User: Here is the target, an acyl carrier protein from Campylobacterales: MDKENFKLLLKKANFNKRTFSQYLGLKYQSVNSWGNNGRNIPYWVESWLNLYIDNNRCKKIQEMLKDSGICK

And the starting nanobody: QVQLQESGGGLVQAGGSLRLSCTYSGQISRILAMGWFRQAPGKERETVATIFMKGGLTQYADAVKGRFTISRDNAKDTVYLEMNSLKPEDTAVYYCASMRLGDYSDEFDNWGQGTQVTVSS

In silico complex, binder last:
Amino acid sequence: MDKENFKLLLKKANFNKRTFSQYLGLKYQSVNSWGNNGRNIPYWVESWLNLYIDNNRCKKIQEMLKDSGICK
Amino acid sequence: QVQLQESGGGLVQAGGSLRLSCTYSGQISRILAMGWFRQAPGKERETVATIFMKGGLTQYADAVKGRFTISRDNAKDTVYLEMNSLKPEDTAVYYCASMRLGDYSDEFDNWGQGTQVTVSS
């Protein structure tokens, strides 16, 4: 995953680098260095963000169904 | 470091259920993810299910989807694998493992001793 795709996924997840680092308990300096000077973005980052985005999407759909009275 | 202790393995008939437990201790704030893995005789170790500690986000191998559930109890520092509708092909040594939070680790690098699950027909 490159630096631009990382920023796009952060935005989709409603994070920036600082809030992402705070949520996961990472050092901001580490997250900010990813994609710079040969520092690779850890492979788990893309997986976690995609799962987080999908999970938030599922929660939103569940809330919409509750509001409609379809789900108990 | 993080210490892992598994329990709950055993012998069960096909269609039966088991719950495996993995208790973790030590530097637990440094755990990014926990997982269950299995190795049958003559086969490579394979992923069964994983859970990210932040967000409780789970993934499953296709072979166990709908039958197995990974979960955790933060009050007990324990991760569970609930195995339902067990099949003889689920027979394996099951391992609990942890992935460290940080820049240096991209793999599960801390492993339990394993617990045998045997499913008879």

Where do they meet?

Model: Numbering each chain sequentially, the nanobody covers the target's helical residues Leu24, Trp44, Trp48, Leu51 and Tyr52 and neighboring loops, a largely hydrophobic surface with Ser30 and Arg39 at a polar edge. All structures and binding outcomes here are computer predictions, not measurements.

User: Is the target predicted to be bound more firmly with tryptophan's smaller aromatic relative, tyrosine, in place of the nanobody's Asp103?

Model: No, less firmly. Asp103, in CDR3, hydrogen-bonds to the target's Ser30 and forms a salt bridge with Arg39. The variant has no reliable pose, perhaps because the ring is too bulky for this edge.

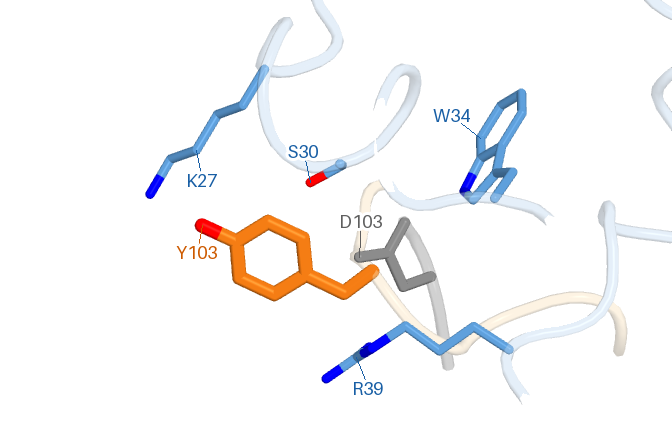
Tyrosine replacing Asp103 near Ser30 and Arg39, with the old side chain gray, the new one orange and target residues blue. Throughout, dashed lines are the polar contacts of just the one model drawn; some don't hold up in repeat predictions, and the text doesn't count them.

User: Does serine in place of Gly55 undermine the working design, our best so far?

Model: Yes, predicted binding falls sharply. This CDR2 glycine only grazes the target's Tyr23, yet the variant cannot be placed confidently. The loop may need a backbone shape that glycine adopts more easily.

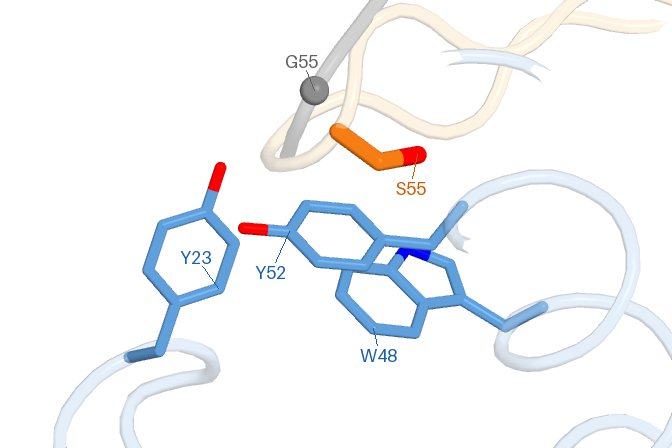
Serine replacing Gly55, overlaid on the earlier pose near Tyr23, Trp48 and Tyr52.

User: Would you keep phenylalanine in place of Lys54?

Model: Drop it; predicted binding suffers badly. Lys54, in CDR2, lies against the target's Leu24, and its backbone hydrogen-bonds to Trp48. No convincing pose remains, suggesting that a rigid ring cannot stand in for the flexible chain.

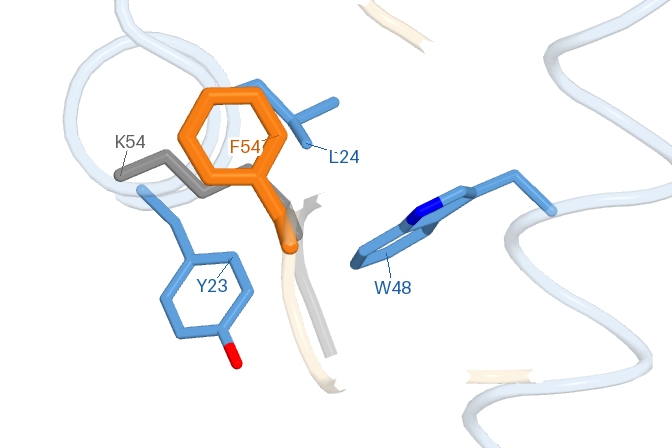
Phenylalanine replacing Lys54 near Tyr23, Leu24 and Trp48.

User: Is the target held more firmly with methionine in place of Leu57?

Model: Yes, more firmly in the prediction, so this becomes the working design. Both side chains rest on the target's Trp48, Leu51, Tyr52 and Asn55, while the nanobody's Asp106 loses its packing against Pro42. The contacts don't explain the gain, though flexible methionine may fit this CDR2 position more snugly.

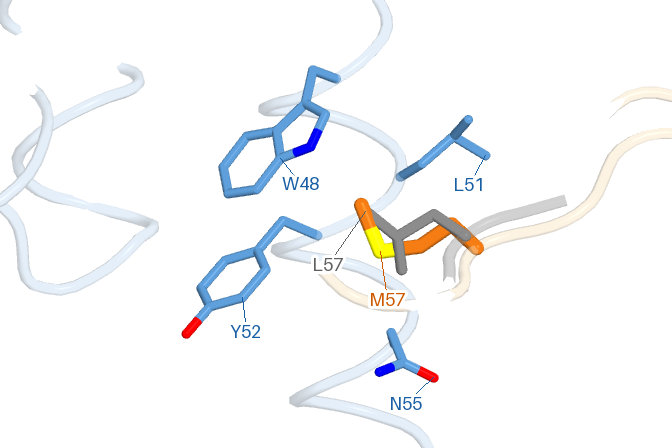
Methionine replacing Leu57 near Trp48, Leu51, Tyr52 and Asn55.

User: Does glutamine in place of Tyr104 weaken that design?

Model: No, it is predicted to keep pace, and tyrosine stays. This CDR3 ring only brushes the target's Arg39, and glutamine makes no lasting contact, so little seems to be at stake.

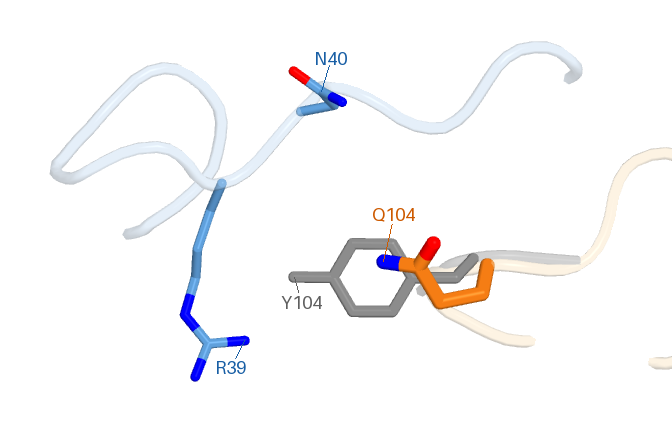
Glutamine replacing Tyr104 near Arg39 and Asn40.

User: Keep or drop asparagine in place of Asp103?

Model: Either way; predicted binding hardly shifts, so aspartate stays. In the working design it now only skims the target's Ser30, Trp34, Arg39 and Pro42, and asparagine skims all but Arg39. The charge appears dispensable.

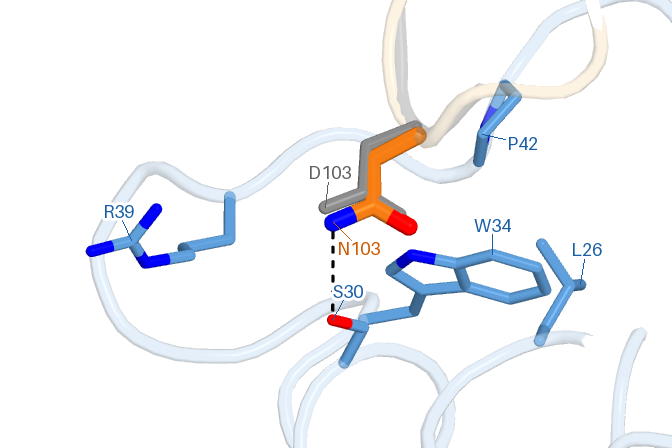
Asparagine replacing Asp103 near Ser30, Trp34, Arg39 and Pro42.

User: Does lysine in place of Leu32 give a firmer hold?

Model: No, a far weaker predicted one. Leu32, in CDR1, sits against the target's Trp44, and the variant finds no dependable pose. Burying a charge on this hydrophobic surface is probably costly.

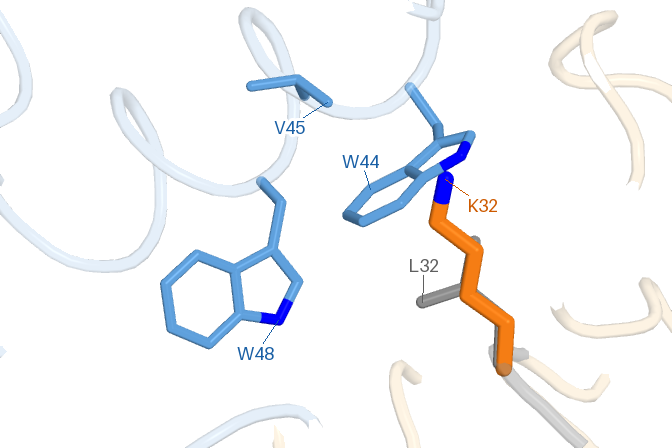
Lysine replacing Leu32, overlaid on the earlier pose near Trp44, Val45 and Trp48.

User: Does isoleucine in place of Leu101 undercut the working design?

Model: Yes, predicted binding weakens. Leu101, in CDR3, nestles against the target's Leu26 and Trp44, whereas the variant's placement is uncertain. Isoleucine is the same size but branches nearer the backbone, so shape likely matters.

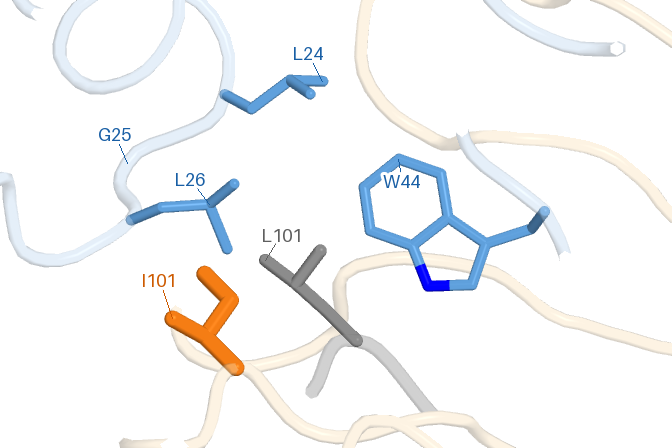
Isoleucine replacing Leu101 near Leu24, Gly25, Leu26 and Trp44.

User: Would you keep aspartate in place of Gly102?

Model: Either way; predicted binding is about level, and glycine stays. Its backbone hydrogen bond to the target's Trp44 gives way to a glancing touch. The contacts don't show why that costs so little.

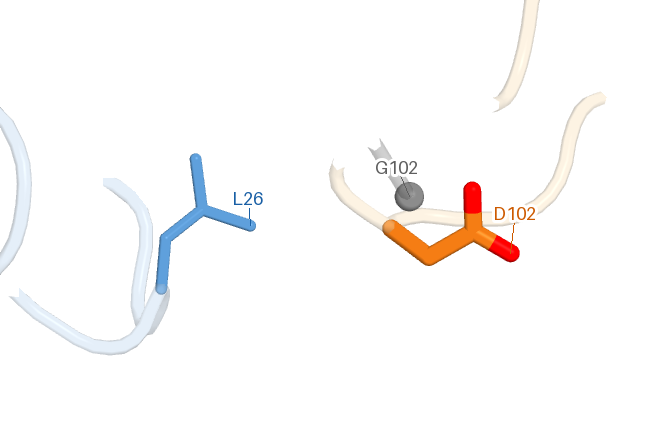
Aspartate replacing Gly102 near Leu26.

User: Is the grip firmer with valine in place of Leu32?

Model: No, it is predicted to be much looser. Leucine's packing against the target's Trp44 gives way to no trustworthy pose. Valine is hydrophobic but shorter, so taken with lysine, this suggests a need for both reach and nonpolar character.

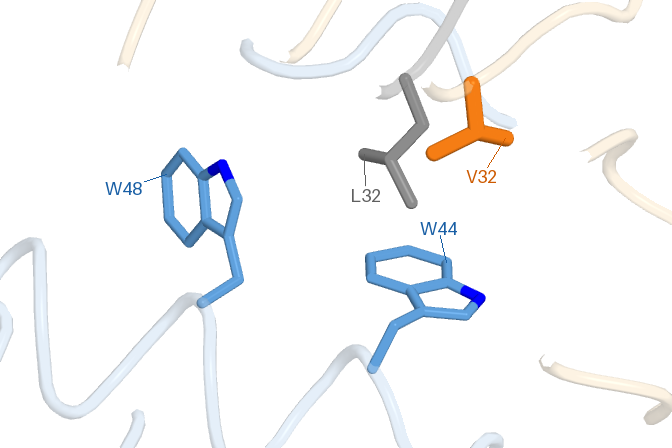
Valine replacing Leu32 near Trp44 and Trp48.

User: Does serine in place of Lys54 undermine the design?

Model: Yes, severely, by prediction. Serine could still offer a backbone hydrogen bond to the target's Trp48, but it lacks the long chain that lies along Leu24, and no clear pose emerges. With phenylalanine also faring poorly, a long, slender side chain seems preferred.

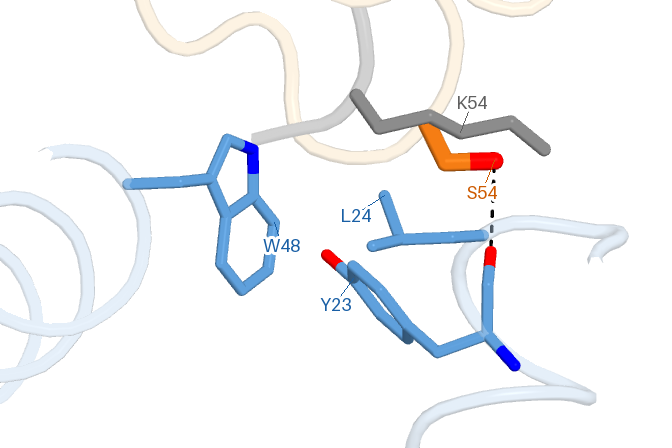
Serine replacing Lys54 near Tyr23, Leu24 and Trp48.

User: Keep or drop glutamine in place of Met99?

Model: Keep it; predicted binding improves, and it joins Met57 in the working design. Met99, in CDR3, has no consistent target contact, and glutamine only grazes Trp44. That explains little, so the benefit may be indirect, through the loop's shape.

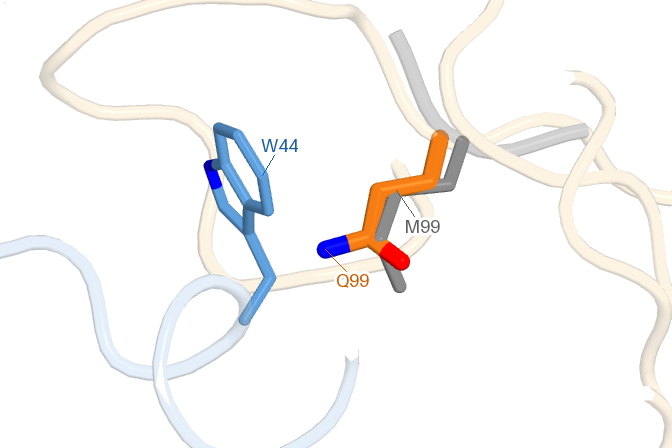
Glutamine replacing Met99 near Trp44.

User: Is the target bound more firmly with glutamate in place of Asp106?

Model: No, about as firmly in the prediction, so aspartate stays. This CDR3 residue rests on the target's Tyr43 and hydrogen-bonds to the backbone of Tyr43 and Trp44. Glutamate keeps both Tyr43 contacts, which apparently suffices.

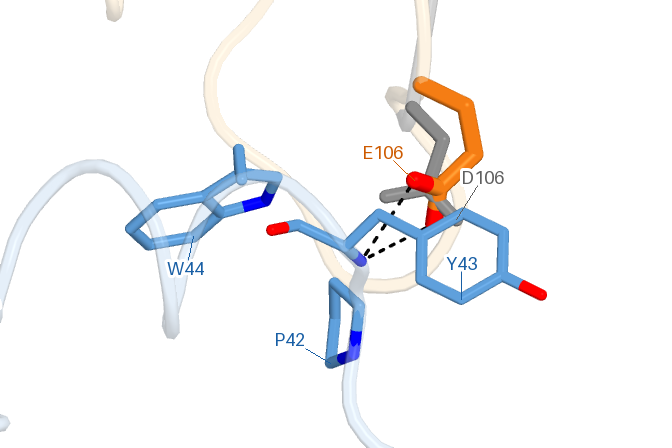
Glutamate replacing Asp106 near Pro42, Tyr43 and Trp44.

User: Does tryptophan in place of Asp106 set the design back?

Model: Yes, predicted binding declines. Tryptophan leans on the target's Tyr43 and Trp44 but loses the hydrogen bonds to their backbone. Aromatic packing seems a poor trade for an acceptor that satisfies backbone amides.

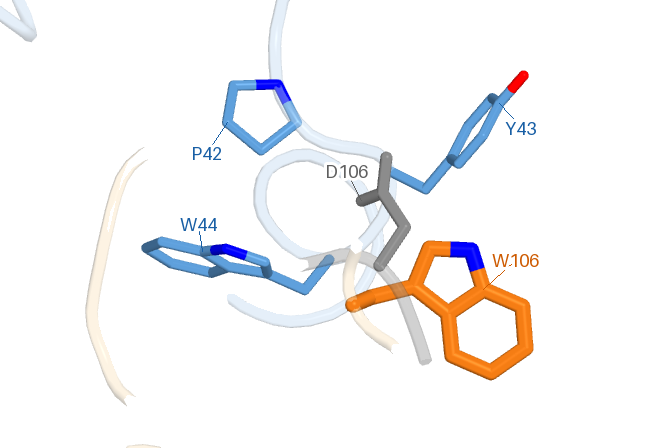
Tryptophan replacing Asp106 near Pro42, Tyr43 and Trp44.

User: Would you keep serine in place of Gly102?

Model: Keep it; predicted binding improves, making this the working design. Unlike aspartate, serine preserves the backbone hydrogen bond to the target's Trp44. Its neighbors gain too: Leu101 now meets the target's Gly25, while Asp103 settles against Ser30 and forms a backbone hydrogen bond to Trp34. Serine may steady CDR3 in a closer fit.

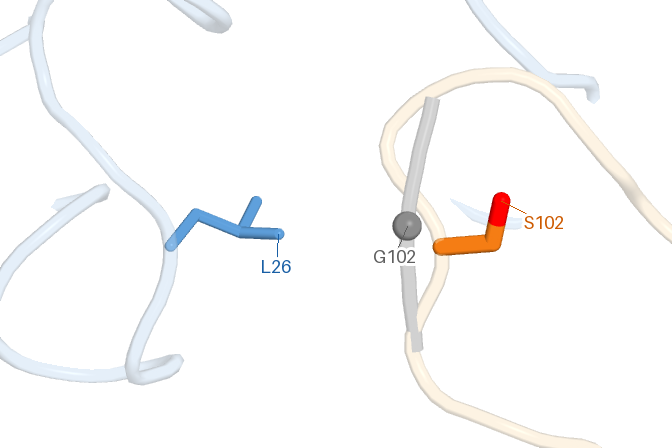
Serine replacing Gly102 near Leu26.

User: Does asparagine in place of Phe52 tighten the hold?

Model: No, the predicted hold is far weaker. This CDR2 ring covers the target's Ser47, Trp48 and Leu51, and the variant has no credible pose. A small polar group probably cannot replace that broad nonpolar face.

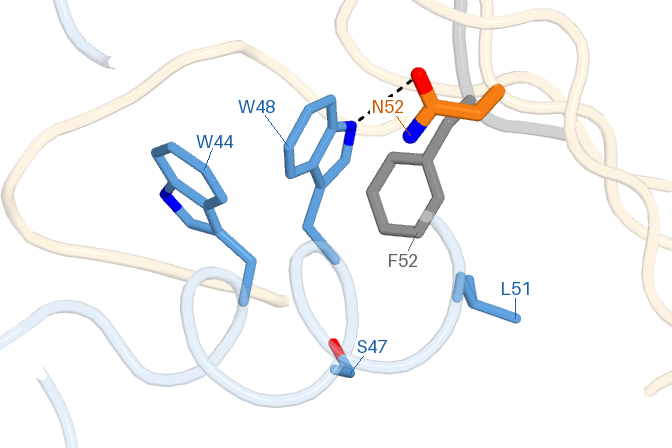
Asparagine replacing Phe52 near Trp44, Ser47, Trp48 and Leu51.

User: Does threonine in place of Asp103 undermine the working design?

Model: No, it keeps pace in the prediction, and aspartate stays. Threonine retains the packing against the target's Ser30 and Trp34 and the backbone bond to Trp34. Losing the hydrogen bond to Ser30, and Leu101's contact with the target's Gly25, seems to cost little. As with asparagine, a compact polar residue appears sufficient.

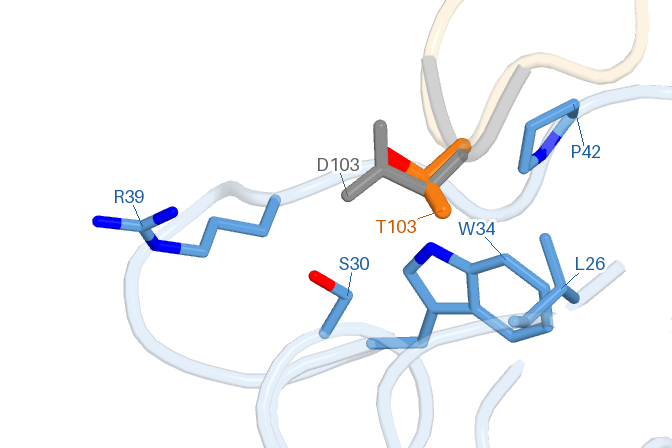
Threonine replacing Asp103 near Ser30, Trp34, Arg39 and Pro42.

User: Keep or drop leucine in place of Phe52?

Model: Drop it; predicted binding suffers greatly. The ring's contacts with the target's Ser47, Trp48 and Leu51 give way to an uncertain pose. Since leucine is hydrophobic too, the ring's size or flatness likely matters.

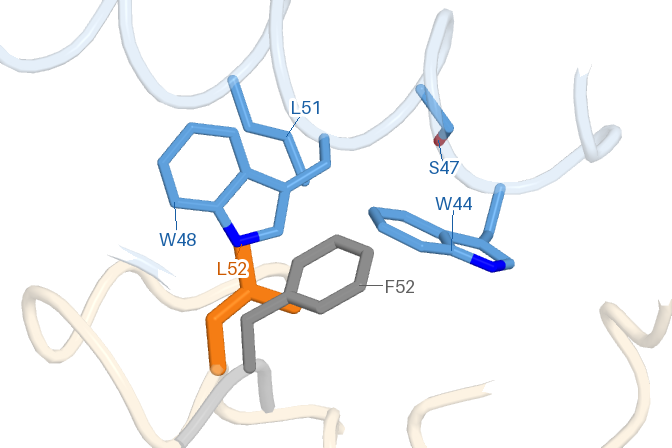
Leucine replacing Phe52 near Trp44, Ser47, Trp48 and Leu51.

User: Which design comes out best?

Model: The one carrying Met57, Gln99 and Ser102: QVQLQESGGGLVQAGGSLRLSCTYSGQISRILAMGWFRQAPGKERETVATIFMKGGMTQYADAVKGRFTISRDNAKDTVYLEMNSLKPEDTAVYYCASQRLSDYSDEFDNWGQGTQVTVSS

It is predicted to bind far better than the start, with moderate confidence in its interface.

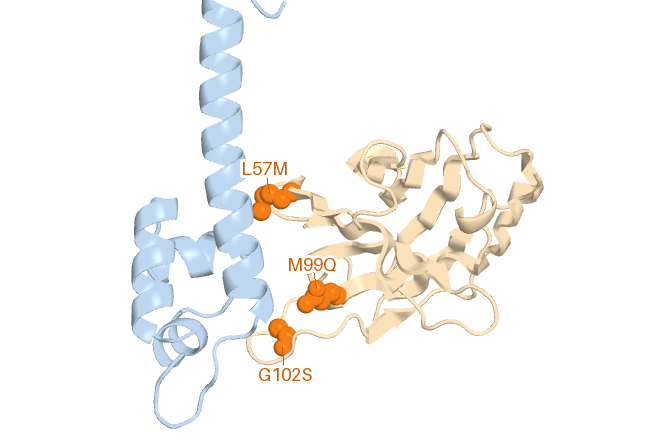
The final complex, with the target pale blue, the nanobody pale orange and side chains that differ from the start as orange spheres.

User: What does this target want from a binder?

Model: The predictions favor closely fitted hydrophobic cover for the target's Leu24, Leu26, Trp44, Trp48 and Leu51. On the nanobody, that means leucine at 32 and 101, an aromatic ring at 52, lysine's long chain at 54 and methionine at 57, with glycine kept at 55.

Elsewhere in CDR3 they favor polar residues: glutamine at 99, serine at 102, something compact at 103, and an acidic side chain at 106 to meet the target's backbone at Tyr43. Position 104 appears more forgiving.

They disfavor large aromatics at 54, 103 and 106, a charge at 32, smaller side chains at 32, 52 and 54, and even a shift in branching at 101.